Engineer: How does a nanobody grip a mostly helical surface where alanines and leucine lie among charged side chains? The target is a DinB superfamily protein from unclassified Phycisphaerae.

Target sequence: MHIAKSGITGSFASLQAVLGQLADVLAALNDEQYVRQPVGVIDGSFGGHVRHCLDHCESLCRGAASGLIDYDQRERGTPVETSRTAALAAIASIERSLAALDDAALTLPLRVTTLLAGDRAAITSDSSLGRELAFVLSHTVHHYALLAAICRTLGVPTPARFGFAPSTISYLDSPACAR

Starting nanobody: QVQLQESGGGLVQAGGSLRLSCAASERTDSINKMGWFRQGPGKEREFAAAIYLEIGFTYYADSVKGRFTISRDNDKNTVYLQMNSLKPDDTAVYYCAAGKRYNFYLVNRPSVYDYWGQGTQVTVSS

Modelled complex:
């Protein structure tokens, strides 16, 4: 297993950084909070949203090895939804897989299978690892906005700008906004 | 405030073994990782090994992989570095470090560790 000596370089570092933020939030929760259903706020527990995010990240990593991604085909019955420790282990595993990728991989051609309607046959589309990285990052950030809402109801602090889209962060840090 | 105390250093012949220990001054519920860095004569401090306390995941520098093993006790207050097949190049002051943040992809960087021990000398003679 290669440990990245230079840290955050290349396009995969963005996903690694947001996964690190999630790990730190998980460390601030207890097991009861992780599985609690937030009444009247949003659908699904913290753990349910985490599992969904990590399933997509795992699909991206498998796709980098196989050339095929099906985001709708997920391993069922994993403990990630109900166990903070299992979620932390999954994050560490995903980060190890991402550390093996560099920007040369962004152009890797992929086939992506998607359900457009629940009762219809799936379609398969051409894509690239870089395109799917952008999708998984955006998907993860959207779920983080929901997780931040749950954390507010629990009184659990989150990292600065947790759940902010990369484009929003770039705008907020730009010279035009800083004025 | 967490204080880290190293022990187990000393003089050993090449090919020998030593076991370093690092004890945290209090329960480490706010600490997510602990590790070892080393600094040889005239060299910069470099990463050797780390362990994430709750999940047990370990990370090693390439230079020590297969020879060194990091582990933790059941209470997660103490970590150990078992060093086997020691070489003269392993001679260094070994520093224990602890970090509050996960930072998996930066685990080898000193900047992600919040607490540091004073170091213990390991000398490997030929």
């Amino acid at each position: 297993m290669h440990i990245a000596k230079s840290g955050i370089t290349g396009s995969f570092a963005s996903l690694q950084a947001v996964l690190g933020q999630l790990a730190d939030v998980l460390a601030a929760l207890n097991d009861e909070q992780y599985v609690r259903q937030p009444v009247g706020v949003i659908d699904g527990s913290f753990g349910g949203h985490v599992r969904h995010c990590l399933d997509h990240c795992e699909s991206l990593c498998r796709g980098a090895a196989s050339g095929l991604i099906d985001y709708d085909q997920r391993e069922r019955g994993t403990p990630v939804e109900t166990s903070r420790t299992a979620a932390l282990a999954a994050i560490a595993s995903i980060e190890r897989s991402l550390a093996a990728l560099d920007d040369a991989a962004l152009t890797l051609p992929l086939r992506v299978t998607t359900l457009l309607a629940g009762d219809r046959a799936a379609i398969t589309s051409d894509s690239s690892l870089g395109r799917e990285l952008a999708f998984v990052l955006s998907h993860t950030v959207h779920h983080y906005a929901l997780l931040a809402a749950i954390c507010r109801t629990l009184g659990v602090p989150t990292p600065a700008r947790f759940g902010f889209a990369p484009s929003t962060i770039s705008y907020l840090d730009s010279p035009a906004c800083a004025r | 405030q967490v204080q880290l105390q190293e022990s187990g250093g000393g003089l050993v012949q090449a090919g020998g073994s030593l076991r370093l220990s690092c004890a945290a001054s209090e329960r480490t519920d706010s600490i997510n990782k602990m590790g070892w860095f080393r600094q040889g004569p005239g060299k910069e401090r470099e990463f050797a090994a780390a362990i994430y306390l709750e999940i047990g995941f370990t990370y090693y520098a390439d230079s020590v992989k297969g020879r060194f093993t990091i582990s933790r006790d059941n209470d997660k207050n103490t970590v150990y570095l078992q060093m086997n097949s020691l070489k003269p190049d392993d001679t260094a002051v070994y520093y224990c470090a602890a970090g509050k943040r996960y930072n998996f992809y930066l685990v080898n960087r000193p900047s992600v560790y919040d607490y540091w021990g004073q170091g213990t000398q390991v000398t490997v003679s030929s």

Analyst: It has to cover the nonpolar patches while accommodating the charges. All structures and binding effects here come from computation, not measurement. Numbering runs sequentially along each chain, without an antibody scheme. Each round mutates the template, the best design so far.

Engineer: How do Y102W and Y105T together affect binding?

Analyst: Negatively, by a large predicted margin. In CDR3, Y102 lies against target A23 and L88, and Y105 against target I8, Q16 and A17. They also make backbone hydrogen bonds to target D24 and E95, respectively. The variant has no reliable pose, and neither mutation can be singled out.

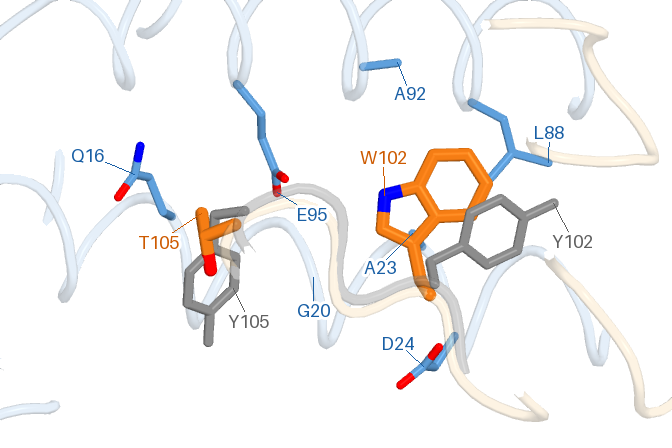
Y102W and Y105T near target Q16, A23, D24, L88 and E95, with old side chains gray, new ones orange and target residues blue. These views use one predicted model apiece and draw its polar contacts as dashes; the text follows the consensus of the predictions, so the two can differ.

Engineer: Does F104L weaken binding?

Analyst: Yes, it is predicted to. F104 in CDR3 covers target I91, A92 and E95, whereas the leucine variant cannot be placed with confidence. Leucine is also nonpolar, so the ring's size or flatness probably matters.

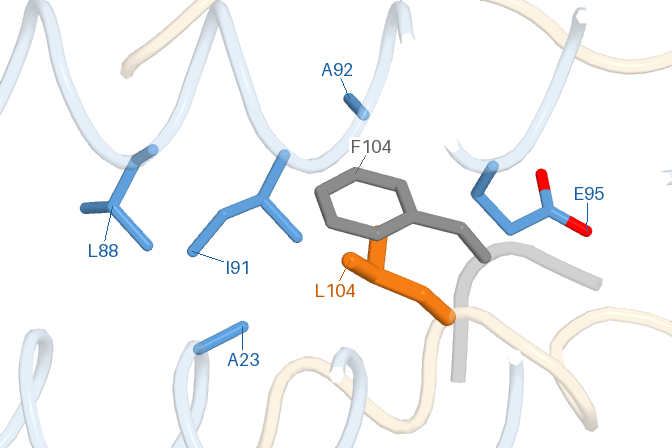
F104L beside target I91, A92 and E95.

Engineer: Does Y102I do anything to binding at all?

Analyst: Yes, it weakens predicted binding, and the pose becomes uncertain. Short, branched isoleucine may be unable to span target A23 and L88 as tyrosine does.

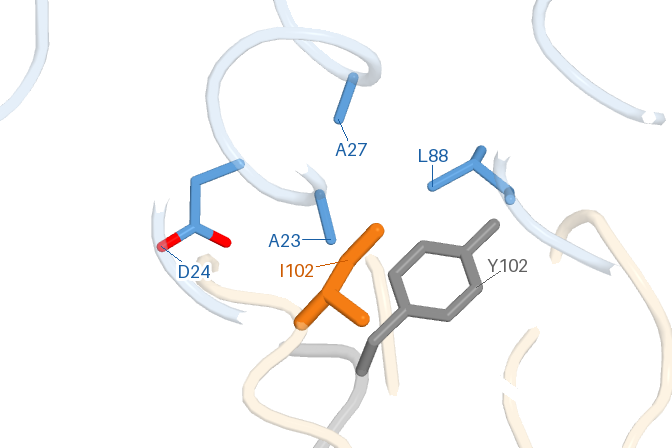
Y102I beside target A23, D24, A27 and L88.

Engineer: Could F104L with R109Y boost affinity?

Analyst: No, expected affinity falls sharply. The ring over target I91 and A92 goes again, along with a CDR3 arginine that only grazes target K5, G7 and I8. No dependable pose shows what the new tyrosine does.

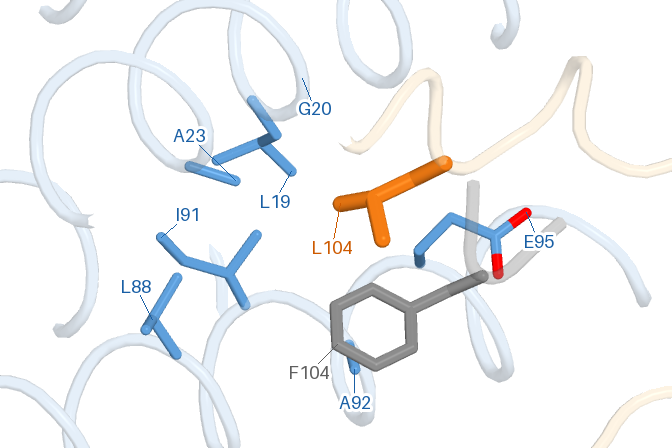
F104L amid target A23, L88, I91, A92 and E95.

Engineer: Is R101Y with N108R an improvement over the template?

Analyst: Yes, a predicted improvement, and this becomes the template. In CDR3, Y101 rests against target D24 as arginine does, while R108 gives up asparagine's contact with target I3 and finds no lasting partner. These contacts don't explain the gain.

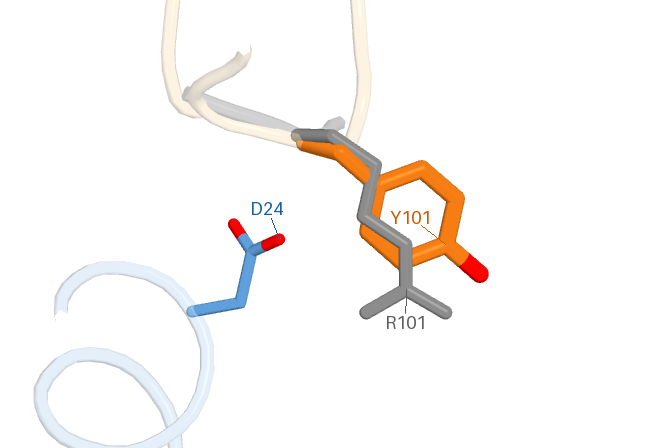
R101Y beside target D24.

Engineer: Do Y101R and Y102W make this binder stickier?

Analyst: No, it is modelled as much less sticky. Binder position 101 still meets target D24. W102 retains tyrosine's contacts and adds packing against target D24 and A27. The cause is unclear, but touching more residues evidently need not help.

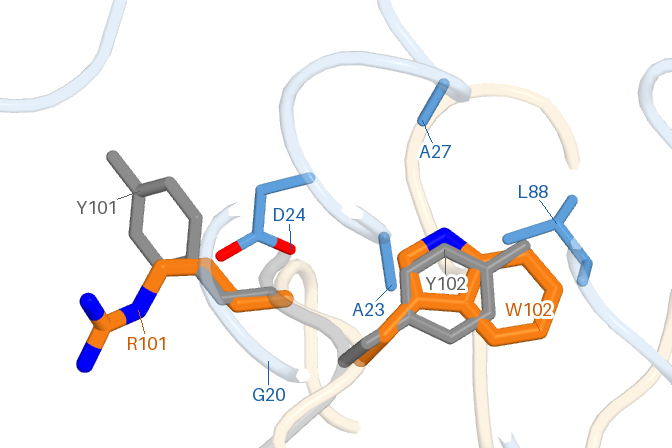
Y102W and Y101R near target A23, D24, A27 and L88.

Engineer: What's the effect of E54D with Y59K?

Analyst: Strongly negative, in the prediction. In the template's CDR2, E54 forms a salt bridge with target R84 and a hydrogen bond to target T85, while Y59 leans on target R96. The variant's placement is unresolved. Aspartate may fall short, and lysine may repel that neighbouring arginine.

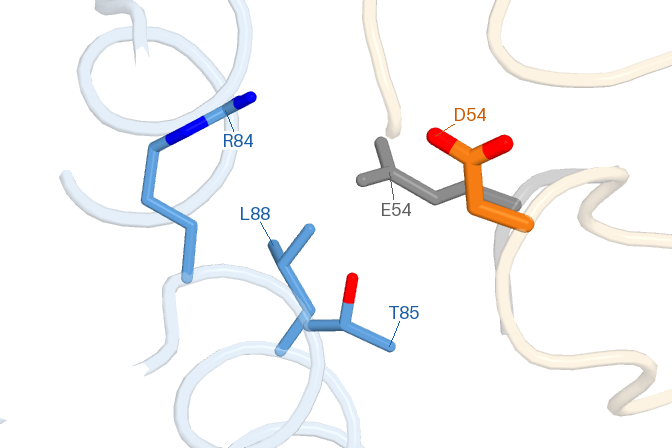
E54D beside target R84, T85 and L88.

Engineer: Does Y101E weaken binding?

Analyst: Yes, computed binding drops. Where tyrosine touches target D24, glutamate puts one negative charge near another, so repulsion is the likely reason.

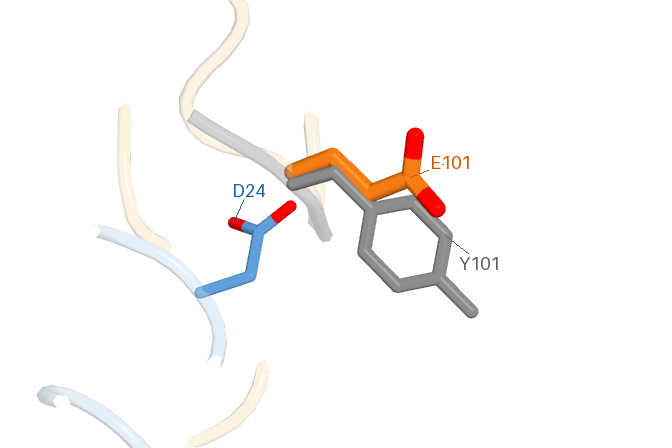
Y101E beside target D24.

Engineer: Do I55L and Y105F change binding at all?

Analyst: Yes, they are predicted to weaken it greatly. I55 in CDR2 sits against target L88 and A89, and Y105 against target I8, Q16 and A17. The mutations look conservative, yet no trustworthy pose emerges. The altered branching, the missing hydroxyl or both could be responsible.

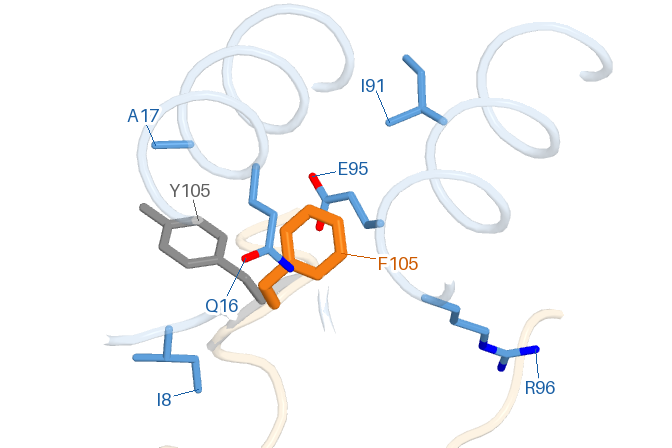
Y105F, overlaid on the earlier design's pose, near target I8, Q16, A17 and E95.

Engineer: Could Y101R with N103P boost affinity?

Analyst: Yes, a boost is expected, and both enter the template. R101 only brushes target D24. In CDR3, N103 has no stable target partner, whereas proline lightly touches target G20, D24 and E95.

Elsewhere, binder E54 trades its hydrogen bond to target T85 for packing, and binder I55 also reaches that threonine. Binder Y102 gains target A27, while binder F57 loses target R96. Proline may stiffen the loop in a useful shape, though its contribution isn't isolated.

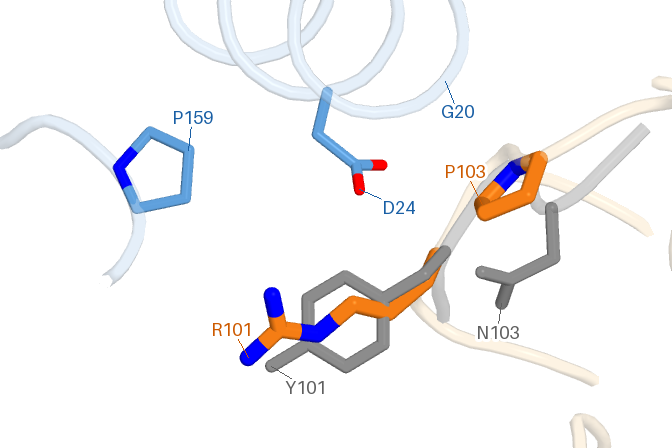
Y101R and N103P near target G20, D24 and P159.

Engineer: Is E54D with F104Q an improvement over the template?

Analyst: No, it's a large predicted step backward. D54 loses the salt bridge to target R84 and has no steady contact. The binder adopts a different pose: Q104 leaves the patch at target I91, A92 and E95, makes hydrogen bonds with the target backbone at A64, A65 and P109, and touches target L108. Changing two anchors together may destabilize the original arrangement.

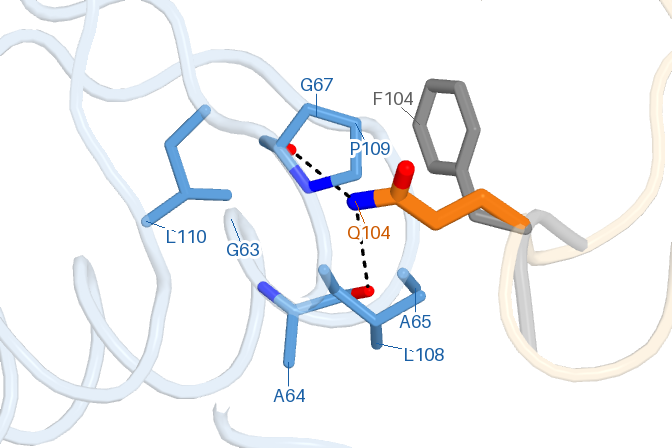
F104Q, with the old binder overlaid on the new pose, near target A64, A65, L108 and P109.

Engineer: Does F57E make the binder stickier?

Analyst: Yes, stickier as modelled, and it joins the template. In CDR2, phenylalanine lies over target A89 and A92. Glutamate keeps the A92 contact and adds a salt bridge with target R96, which plausibly outweighs the lost ring. Binder P103 also settles against target G20.

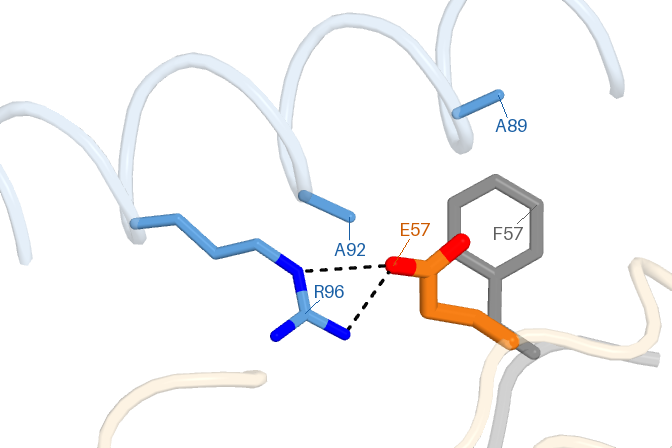
F57E beside target A89, A92 and R96.

Engineer: What's the effect of Y59F with F104Y?

Analyst: Negative, and the predicted loss is large. F59 still meets target R96. Y104 keeps the ring's packing and adds a hydrogen bond to the backbone of target L88, but binder Y105 loses both its packing and its backbone hydrogen bond with target E95. The added hydroxyl may displace the loop, although Y59F could also contribute.

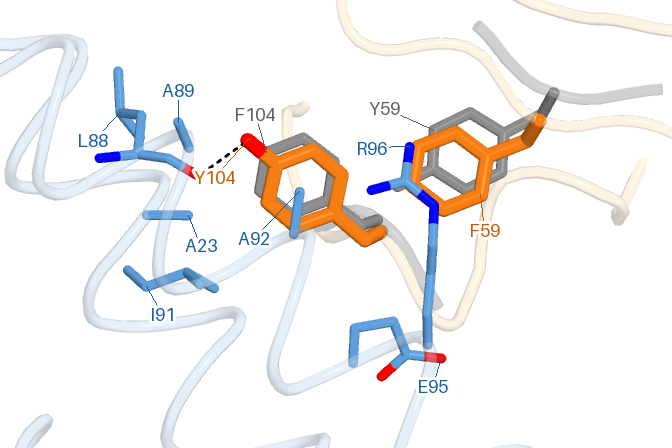
F104Y and Y59F near target L88, I91, A92, E95 and R96.

Engineer: Does Y59G weaken binding?

Analyst: Yes, severely, according to the prediction. Glycine removes the ring lying against target R96, and neighbouring binder T58 loses its backbone hydrogen bond to that arginine. Tyrosine probably both supplies contact and steadies this stretch.

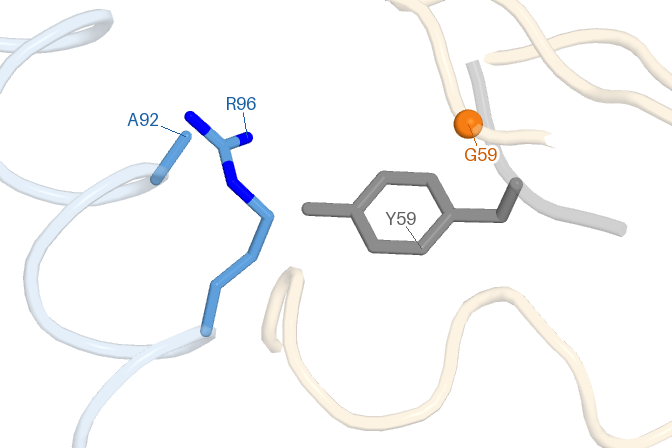
Y59G beside target A92 and R96.

Engineer: Do T58S and Y102V do anything to binding?

Analyst: Yes, computed binding is far weaker. In the template, T58 in CDR2 has its backbone hydrogen bond to target R96, and Y102 spans target A23, A27 and L88. The variant has no convincing pose. Valine's short reach would fit the Y102I result, but serine's share is unknown.

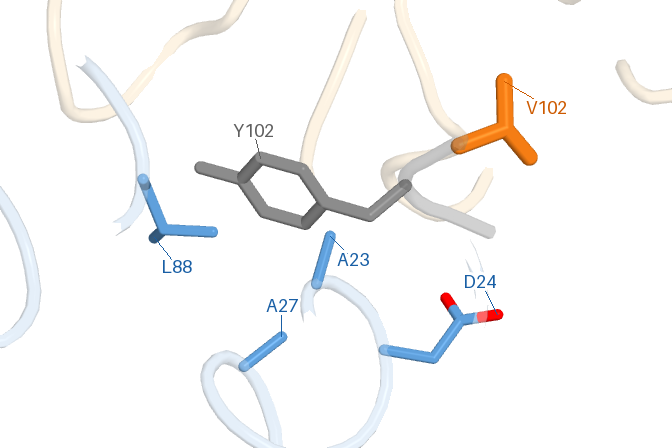
Y102V, overlaid on the earlier design's pose, near target A23, D24, A27 and L88.

Engineer: Which design comes out best overall?

Analyst: The one carrying F57E, N103P and N108R, with position 101 back at its original arginine. It is predicted to bind far better than the start, with a confidently modelled interface.

Final sequence: QVQLQESGGGLVQAGGSLRLSCAASERTDSINKMGWFRQGPGKEREFAAAIYLEIGETYYADSVKGRFTISRDNDKNTVYLQMNSLKPDDTAVYYCAAGKRYPFYLVRRPSVYDYWGQGTQVTVSS

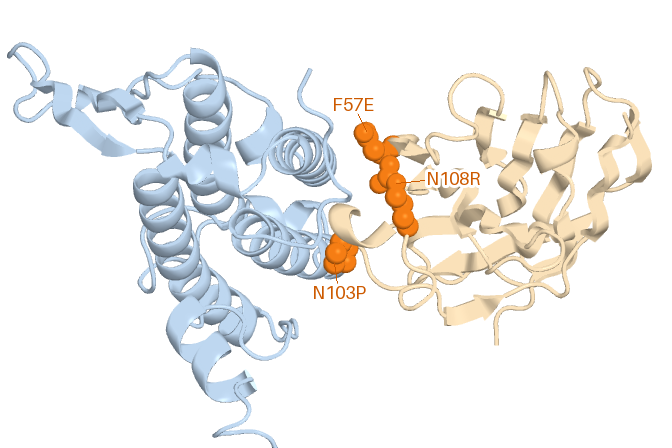
The final complex, with the target pale blue, the binder pale orange and side chains that differ from the start as orange spheres.

Engineer: What does this target want from a binder?

Analyst: The predictions favor aromatic CDR3 side chains: Y102 over target A23, A27 and L88, F104 over target I91, A92 and E95, and Y105 against target I8, Q16, A17 and E95. Proline at binder 103 fits beside target G20, though neither it nor binder R108 is tested alone.

In CDR2, they favor glutamates at 54 and 57, paired with target R84 and R96, nonpolar I55 against target T85 and L88, and the Y59 ring against target R96.

They argue against glutamate at binder 101 beside target D24, and against shrinking the rings at binder 59, 102 or 104. Even the conservative mutations E54D, I55L, Y102W, F104Y and Y105F deserve caution, though their predicted losses all come from paired changes.